# Designing a minibinder for a DsbD N-terminal domain

The target is the thiol:disulfide interchange protein DsbD N-terminal domain-containing protein from Myxococcaceae.

Target sequence: MDPASLYEVTTEGTSTQVKAGEKGTFVLAIKSKAGAHVSDEAPLKLELKGSQLTPAKEKLVLADSVARKAEGQAFADPRFEVPFTAAAAGKGSLDAKLVFFICTEKLCARQQKTFSLPVEVL

Starting binder: NNSGSSRAEIERIRERMERLRGKMRAFRERLEEAEERGDDDEELFRLATKLNRFTRMYIRLERLLREAEQ

A model of the two together, with the target as the first chain:
């Protein structure tokens, strides 16, 4: 089984346009499939860099996830919501690198995903 | 009435949980060190899988302890 088939990563909700001087939000969520979960004991690292954009935080770990476990659940799907600002109108981008471990009952495997998201600053 | 029996069971569960926390801490440290060294994916997989096994055992015992204390 390919471990990459056990989850999806989405950036839905990320701002694609912002006004200069105002804030946008970078959103990244990991959605594990049935029988899988993101490890909460193995390291998770999210690096976020902006071109023409300034993220509020560039190096994130699992503790930065805004997701919380539902009652009775052992694990939560991580979610990150990182504000960013833009100083001047023009084309900007957000570049992210995500490293984490996806686990089932029998295995855990390291995963790496990268994203490049354009943001238009008005 | 043998209330000591229930207390002894709770104590055994707590002792096992403490041993598991030690193993989890050790394997987390080994995994972090292996990742920093750039060890291959097979070694990272082995360490992470063991860490997950200990984590799942710990979670199972947490549930059992809550049930024993209700």
């Amino acid at each position: 089984m390919d471990p990459a088939s056990l989850y999806e990563v989405t950036t839905e909700g990320t701002s694609t346009q912002v006004k200069a001087g105002e804030k946008g939000t970078f959103v990244l969520a990991i959605k594990s499939k049935a029988g899988a979960h993101v490890s909460d004991e193995a390291p998770l690292k999210l690096e976020l860099k902006g071109s023409q954009l300034t993220p509020a935080k560039e190096k994130l770990v699992l503790a930065d996830s805004v997701a919380r476990k539902a009652e009775g659940q052992a694990f939560a799907d991580p979610r990150f919501e990182v504000p960013f600002t833009a100083a001047a109108a023009g084309k900007g981008s957000l570049d992210a690198k995500l490293v984490f471990f996806i686990c089932t009952e029998k295995l855990c495997a390291r995963q790496q995903k990268t994203f490049s998201l354009p943001v238009e600053v008005l | 009435n043998n209330s000591g029996s229930s207390r002894a069971e709770i104590e055994r569960i707590r002792e096992r949980m403490e041993r598991l926390r030690g193993k989890m801490r050790a394997f987390r440290e080994r995994l972090e060190e292996a990742e920093e060294r750039g060890d291959d994916d097979e070694e990272l997989f082995r360490l992470a899988t063991k860490l997950n096994r200990f984590t799942r055992m710990y979670i199972r015992l947490e549930r059992l302890l809550r049930e024993a204390e209700q």

Nothing here is measured experimentally: all structures and binding effects are computed predictions.

## Helix 1, facing target E41 and R110

Problem: In round 1, does changing the binder's E to D at position 35 make a stronger predicted binder?

Solution: Yes, stronger. E35 forms a salt bridge with target R110; the shorter D35 keeps it and also pairs with target K45, which may explain the gain. This variant becomes the baseline, the best design so far.

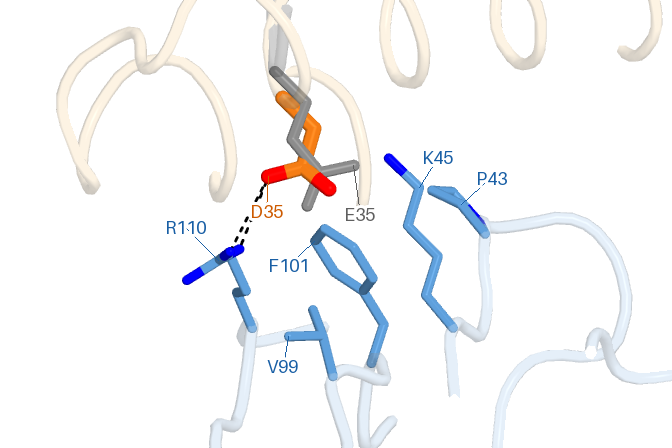
E to D at position 35 near target K45 and R110, with the old side chain gray, the new one orange and target residues blue. Dashes in these pictures mark polar contacts in a single prediction; the text goes by what most predictions agree on, which may be fewer bonds.

Problem: Round 2 combines R to N at position 28, L to W at 31, D to Y at 35 and T to S at 49. Does this favour predicted binding or disfavour it?

Solution: It strongly disfavours it, and the baseline stays. No reliable binding pose emerges. All these positions touch the target in the baseline, so this round alone cannot assign blame.

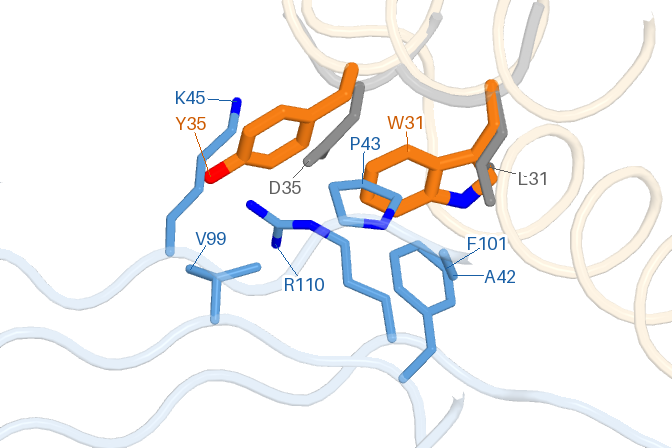
D to Y at position 35 and L to W at 31, overlaid on the baseline pose near target P43, F101 and R110.

Problem: In round 3, is the target predicted to be held more firmly with only R to N at position 28?

Solution: No, far less firmly. R28 lies against target E41 and pairs with its charge, whereas N28 only hydrogen-bonds to its backbone. Arginine's reach and positive charge seem important, so it stays.

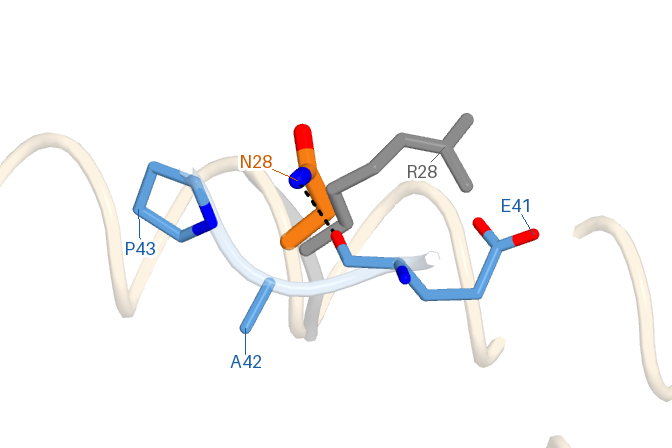
R to N at position 28, beside target E41, A42 and P43.

## Both helices and the target's cysteine region

Problem: Which way does predicted binding move in round 4, with N to R at position 52?

Solution: Sharply downward, so the change is dropped. N52, on helix 2, rests against target C103 and C108 and hydrogen-bonds to target H37 and the T104 backbone. The variant cannot be placed reliably; arginine's bulk and charge probably suit this niche poorly.

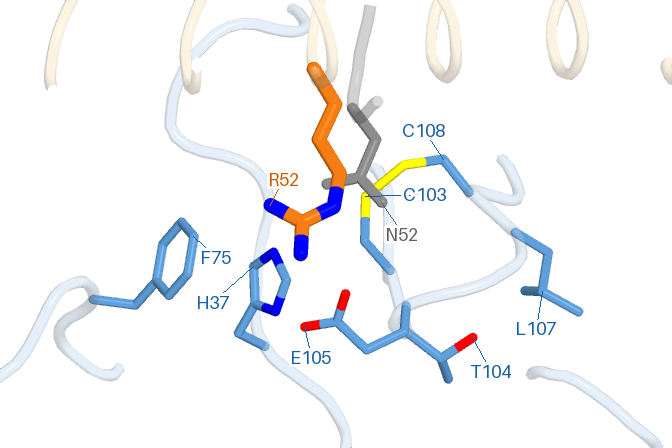
N to R at position 52, among target H37, C103, T104 and C108.

Problem: In round 5, is the variant with A to P at position 48 expected to bind less well than the baseline?

Solution: Yes, less well, and alanine stays. Both residues touch target F101 and C108, but binder F45 loses target C108 and binder L51 loses target A42, despite new contacts elsewhere. Proline may distort the helix.

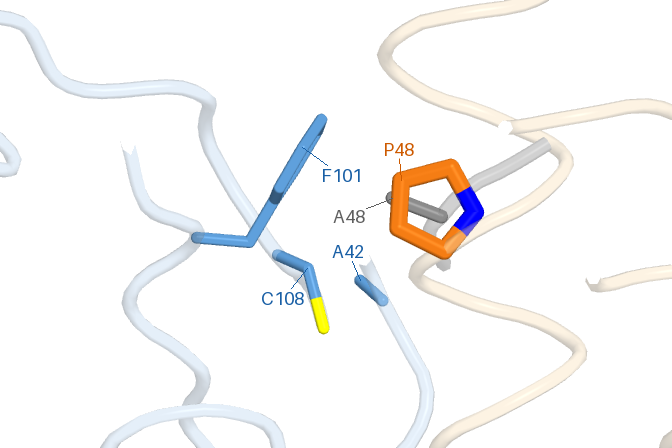
A to P at position 48, near target F101 and C108.

Problem: Round 6 brings R to Q at position 28, D to G at 35, F to K at 45 and R to E at 56. Is this a stronger predicted binder?

Solution: No, a much weaker one, and it is discarded. Q28 hydrogen-bonds to target E41, whose salt bridge passes to binder R21. G35 loses the bridges to target K45 and R110, binder K45 gives up phenylalanine's packing along target L107 to A109, and E56 leaves target E105. Any of these losses could contribute.

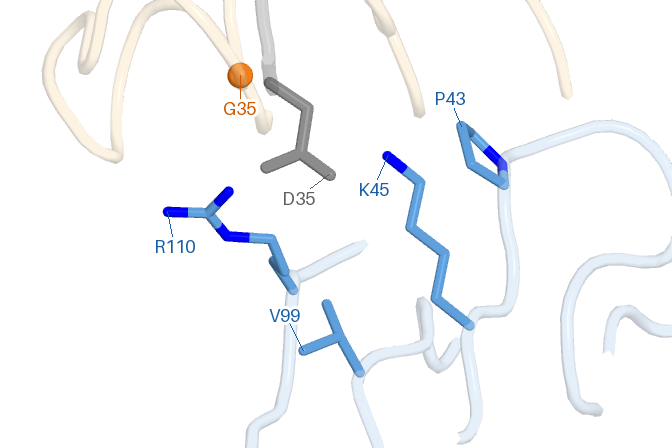
D to G at position 35, near target K45 and R110.

## Around target P43, F101 and C108

Problem: Does round 7's change, E to H at position 32, favour or disfavour modelled binding?

Solution: It favours it, making a new baseline. E32 only grazes target P43, while H32 settles against it and hydrogen-bonds to the target E41 backbone. Binder L44 also gains target F101, though binder M24 and L51 lose some packing. A ring that can donate a hydrogen bond seems to suit this loop.

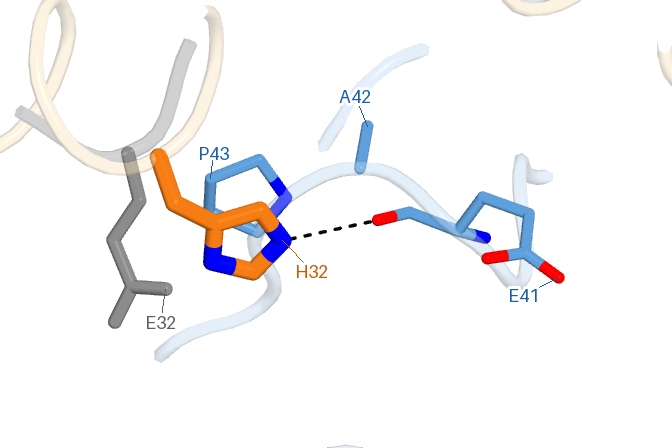
E to H at position 32, beside target E41 and P43.

Problem: Round 8 combines D to S at position 35, D to I at 41, L to I at 44 and A to M at 48. Is a firmer hold predicted?

Solution: No, a far looser one, with no trustworthy pose, so the baseline stands. Losing the acid at 35 or crowding target F101 and C108 with methionine could matter, but the causes cannot be separated.

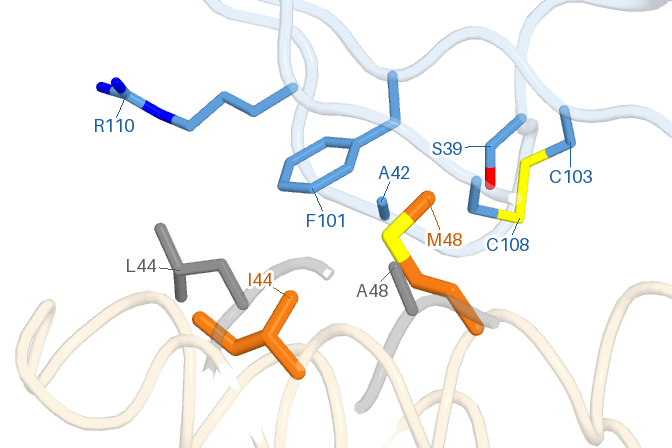
A to M at position 48 and L to I at 44, near target F101 and C108.

Problem: Where does predicted binding go in round 9, with T to N at position 49?

Solution: Steeply down, and threonine stays. N49 still touches target L107 and hydrogen-bonds to the target C108 backbone. However, binder L44, F45 and N52 lose their contacts with target F101, A109 and H37, respectively. Asparagine may shift the helix, though its own contacts do not explain the drop.

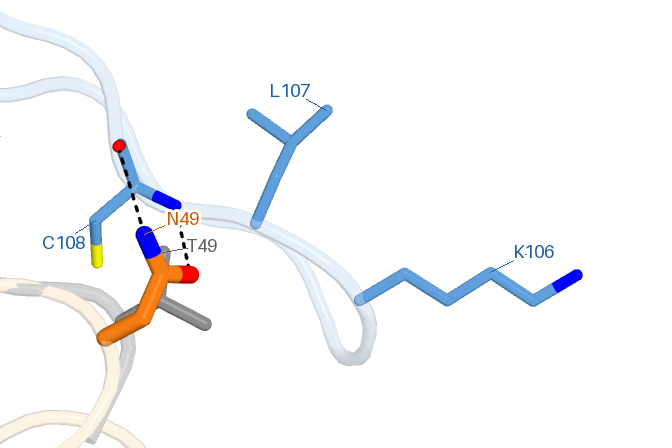
T to N at position 49, beside target L107 and C108.

Problem: In round 10, does D to M at position 35 weaken predicted binding?

Solution: Yes, so aspartate remains. M35 touches target P43 and F101 but cannot pair with target K45 or R110, and binder H32 loses its hydrogen bond. Binder D41 picks up target R110, apparently without making up for the missing acid.

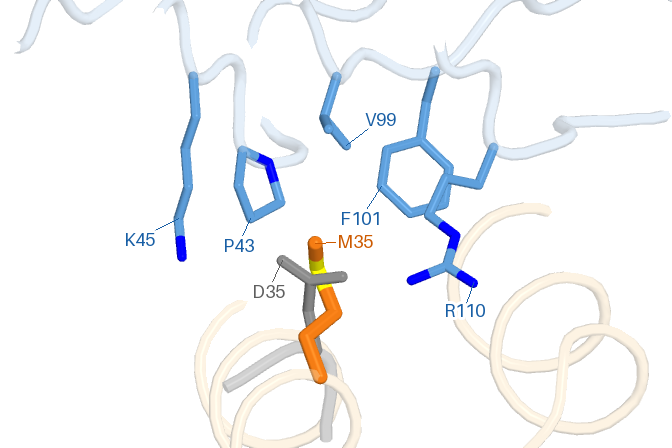
D to M at position 35, among target P43, K45, F101 and R110.

## The target's loops and the binder's outer surface

Problem: Round 11 makes D to N at position 41, T to V at 55, R to M at 56 and I to V at 59. Is the predicted binding stronger?

Solution: Yes, and all these changes enter the baseline. V55 and M56 now pack against target F75, while V59 leaves it and keeps target A74. M56 retains contact with target E105 but lacks arginine's hydrogen bond to target H37. Binder N41 merely brushes target R110. Nonpolar cover for the aromatic ring may help, but no single change can be credited.

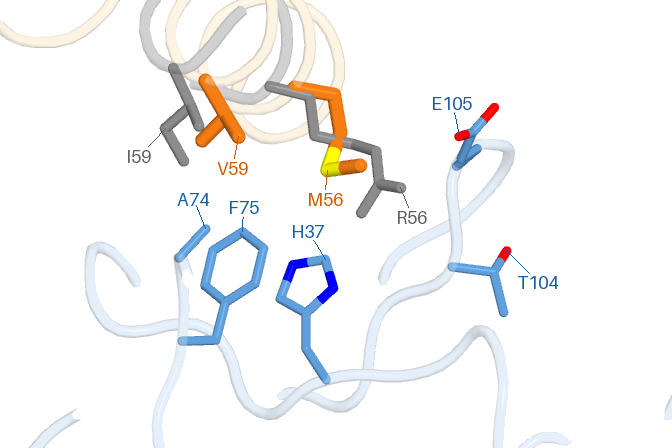
R to M at position 56 and I to V at 59, near target A74, F75 and E105.

Problem: In round 12, does N to Q at position 52 help or hinder predicted binding?

Solution: Neither, it seems, and N52 is kept. Glutamine preserves the contacts with target H37, C103, T104 and C108. The niche appears to accept a longer neutral amide, though not arginine.

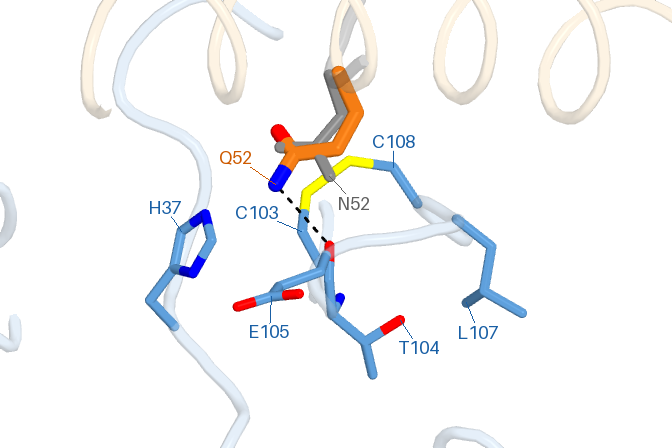
N to Q at position 52, among target H37, C103, T104 and C108.

Problem: Does E to A at position 29, in round 13, tighten the modelled grip?

Solution: No, it is about as firm, and the baseline stays. Neither residue makes lasting contact with the target, which probably explains the indifference.

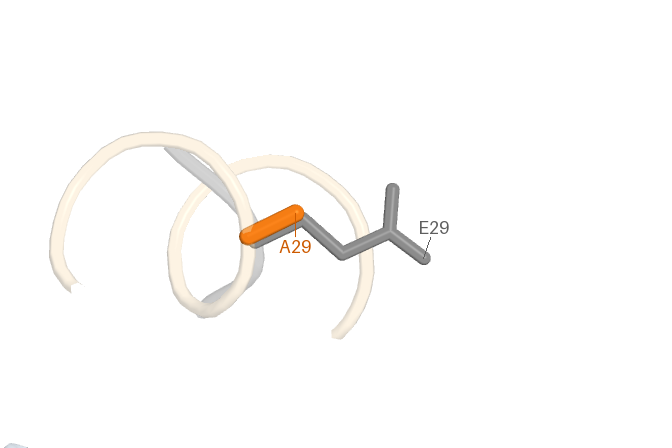
E to A at position 29, with no target residue close enough to draw.

## The nonpolar centre and charged rim

Problem: Round 14 combines L to E at position 31, D to T at 35, F to Y at 45 and L to K at 51. Which way does predicted binding move?

Solution: Far downward, with no dependable pose, and nothing is kept. L31 normally sits against target A42, P43 and F101, where burying a charge would probably be costly, but the other changes could also be responsible.

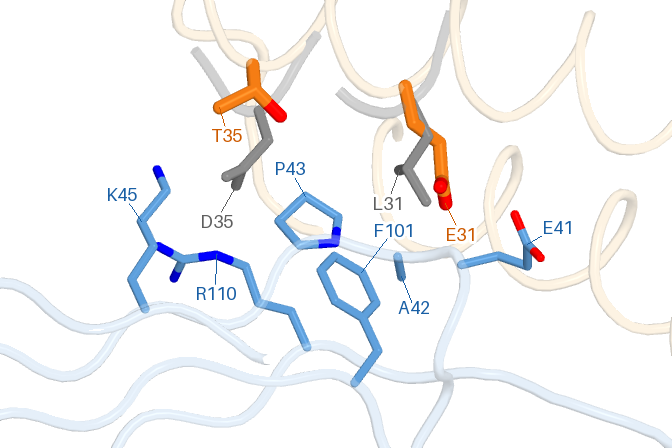
L to E at position 31 and D to T at 35, overlaid on the baseline pose near target P43, F101 and R110.

Problem: In round 15, does R to K at position 60 reduce predicted binding?

Solution: No, it binds about as well, and R60 stays. Lysine loses the salt bridge to target E105, suggesting that this pairing contributes little.

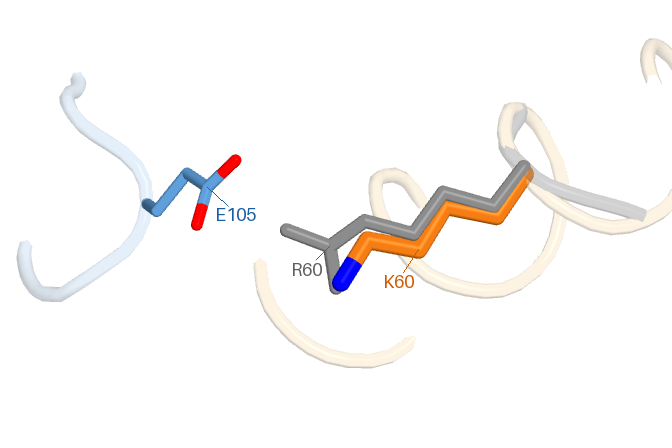
R to K at position 60, near target E105.

Problem: Does round 16's reversion, D to E at position 35, give a stronger predicted binder?

Solution: No, a comparable one, and D35 is retained. E35 keeps target P43 and R110 but loses target K45. Aspartate's advantage in round 1 therefore seems to depend on the surrounding design.

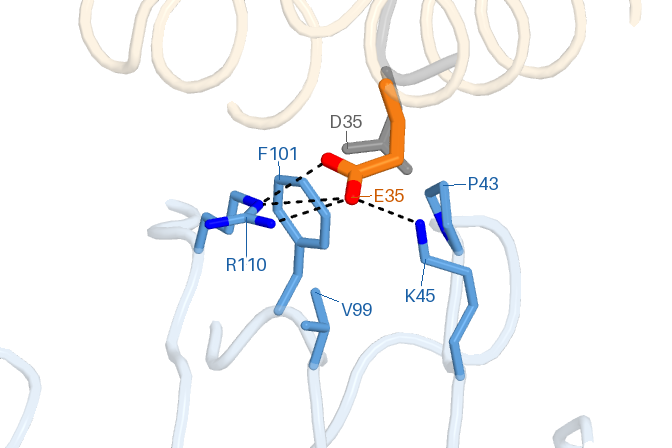
D to E at position 35, near target P43, K45 and R110.

Problem: In round 17, does L to A at position 44 favour or disfavour computed binding?

Solution: It disfavours it, so leucine stays. A44 still touches target F101, but binder A48 loses target C108. The smaller side chain probably supports this patch less well.

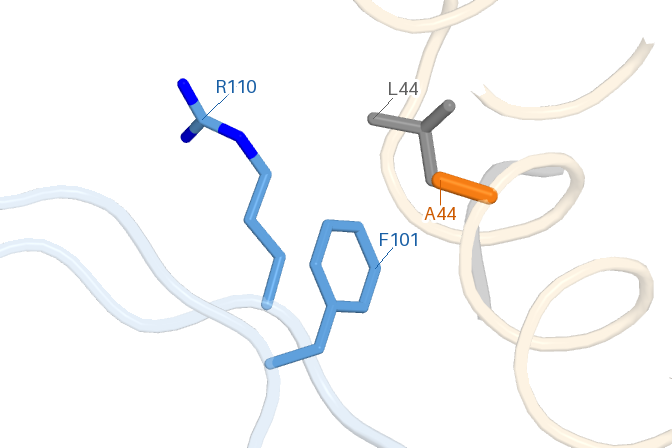
L to A at position 44, near target F101 and R110.

## What the target wants

The best design is round 11's, which also carries D35 and H32 and is predicted to bind far better than the start.

Final binder: NNSGSSRAEIERIRERMERLRGKMRAFRERLHEADERGDDNEELFRLATKLNRFVMMYVRLERLLREAEQ

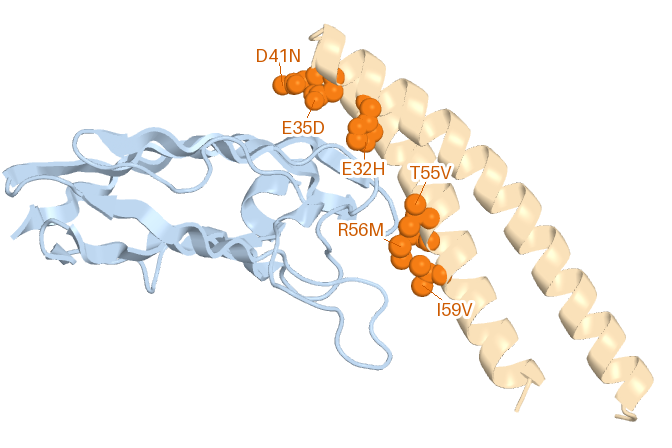
The final complex, with the target pale blue, the binder pale orange and side chains that differ from the start as orange spheres.

On helix 1, the predictions favour a long, positive R28 against target E41, H32 against target P43, and an acid at 35 facing target R110. On helix 2, they favour leucine at 44 and alanine at 48 over target F101, threonine at 49 along target L107 and C108, and a neutral amide at 52 beside target H37.

The modelled interface also uses nonpolar binder residues L31, F45, V55, M56 and V59, although none is tested alone. Positions 29 and 60 tolerate the changes tried. The predictions argue against asparagine at 28 or 49, proline at 48, arginine at 52, trimming L44 to alanine, and removing the negative charge at 35.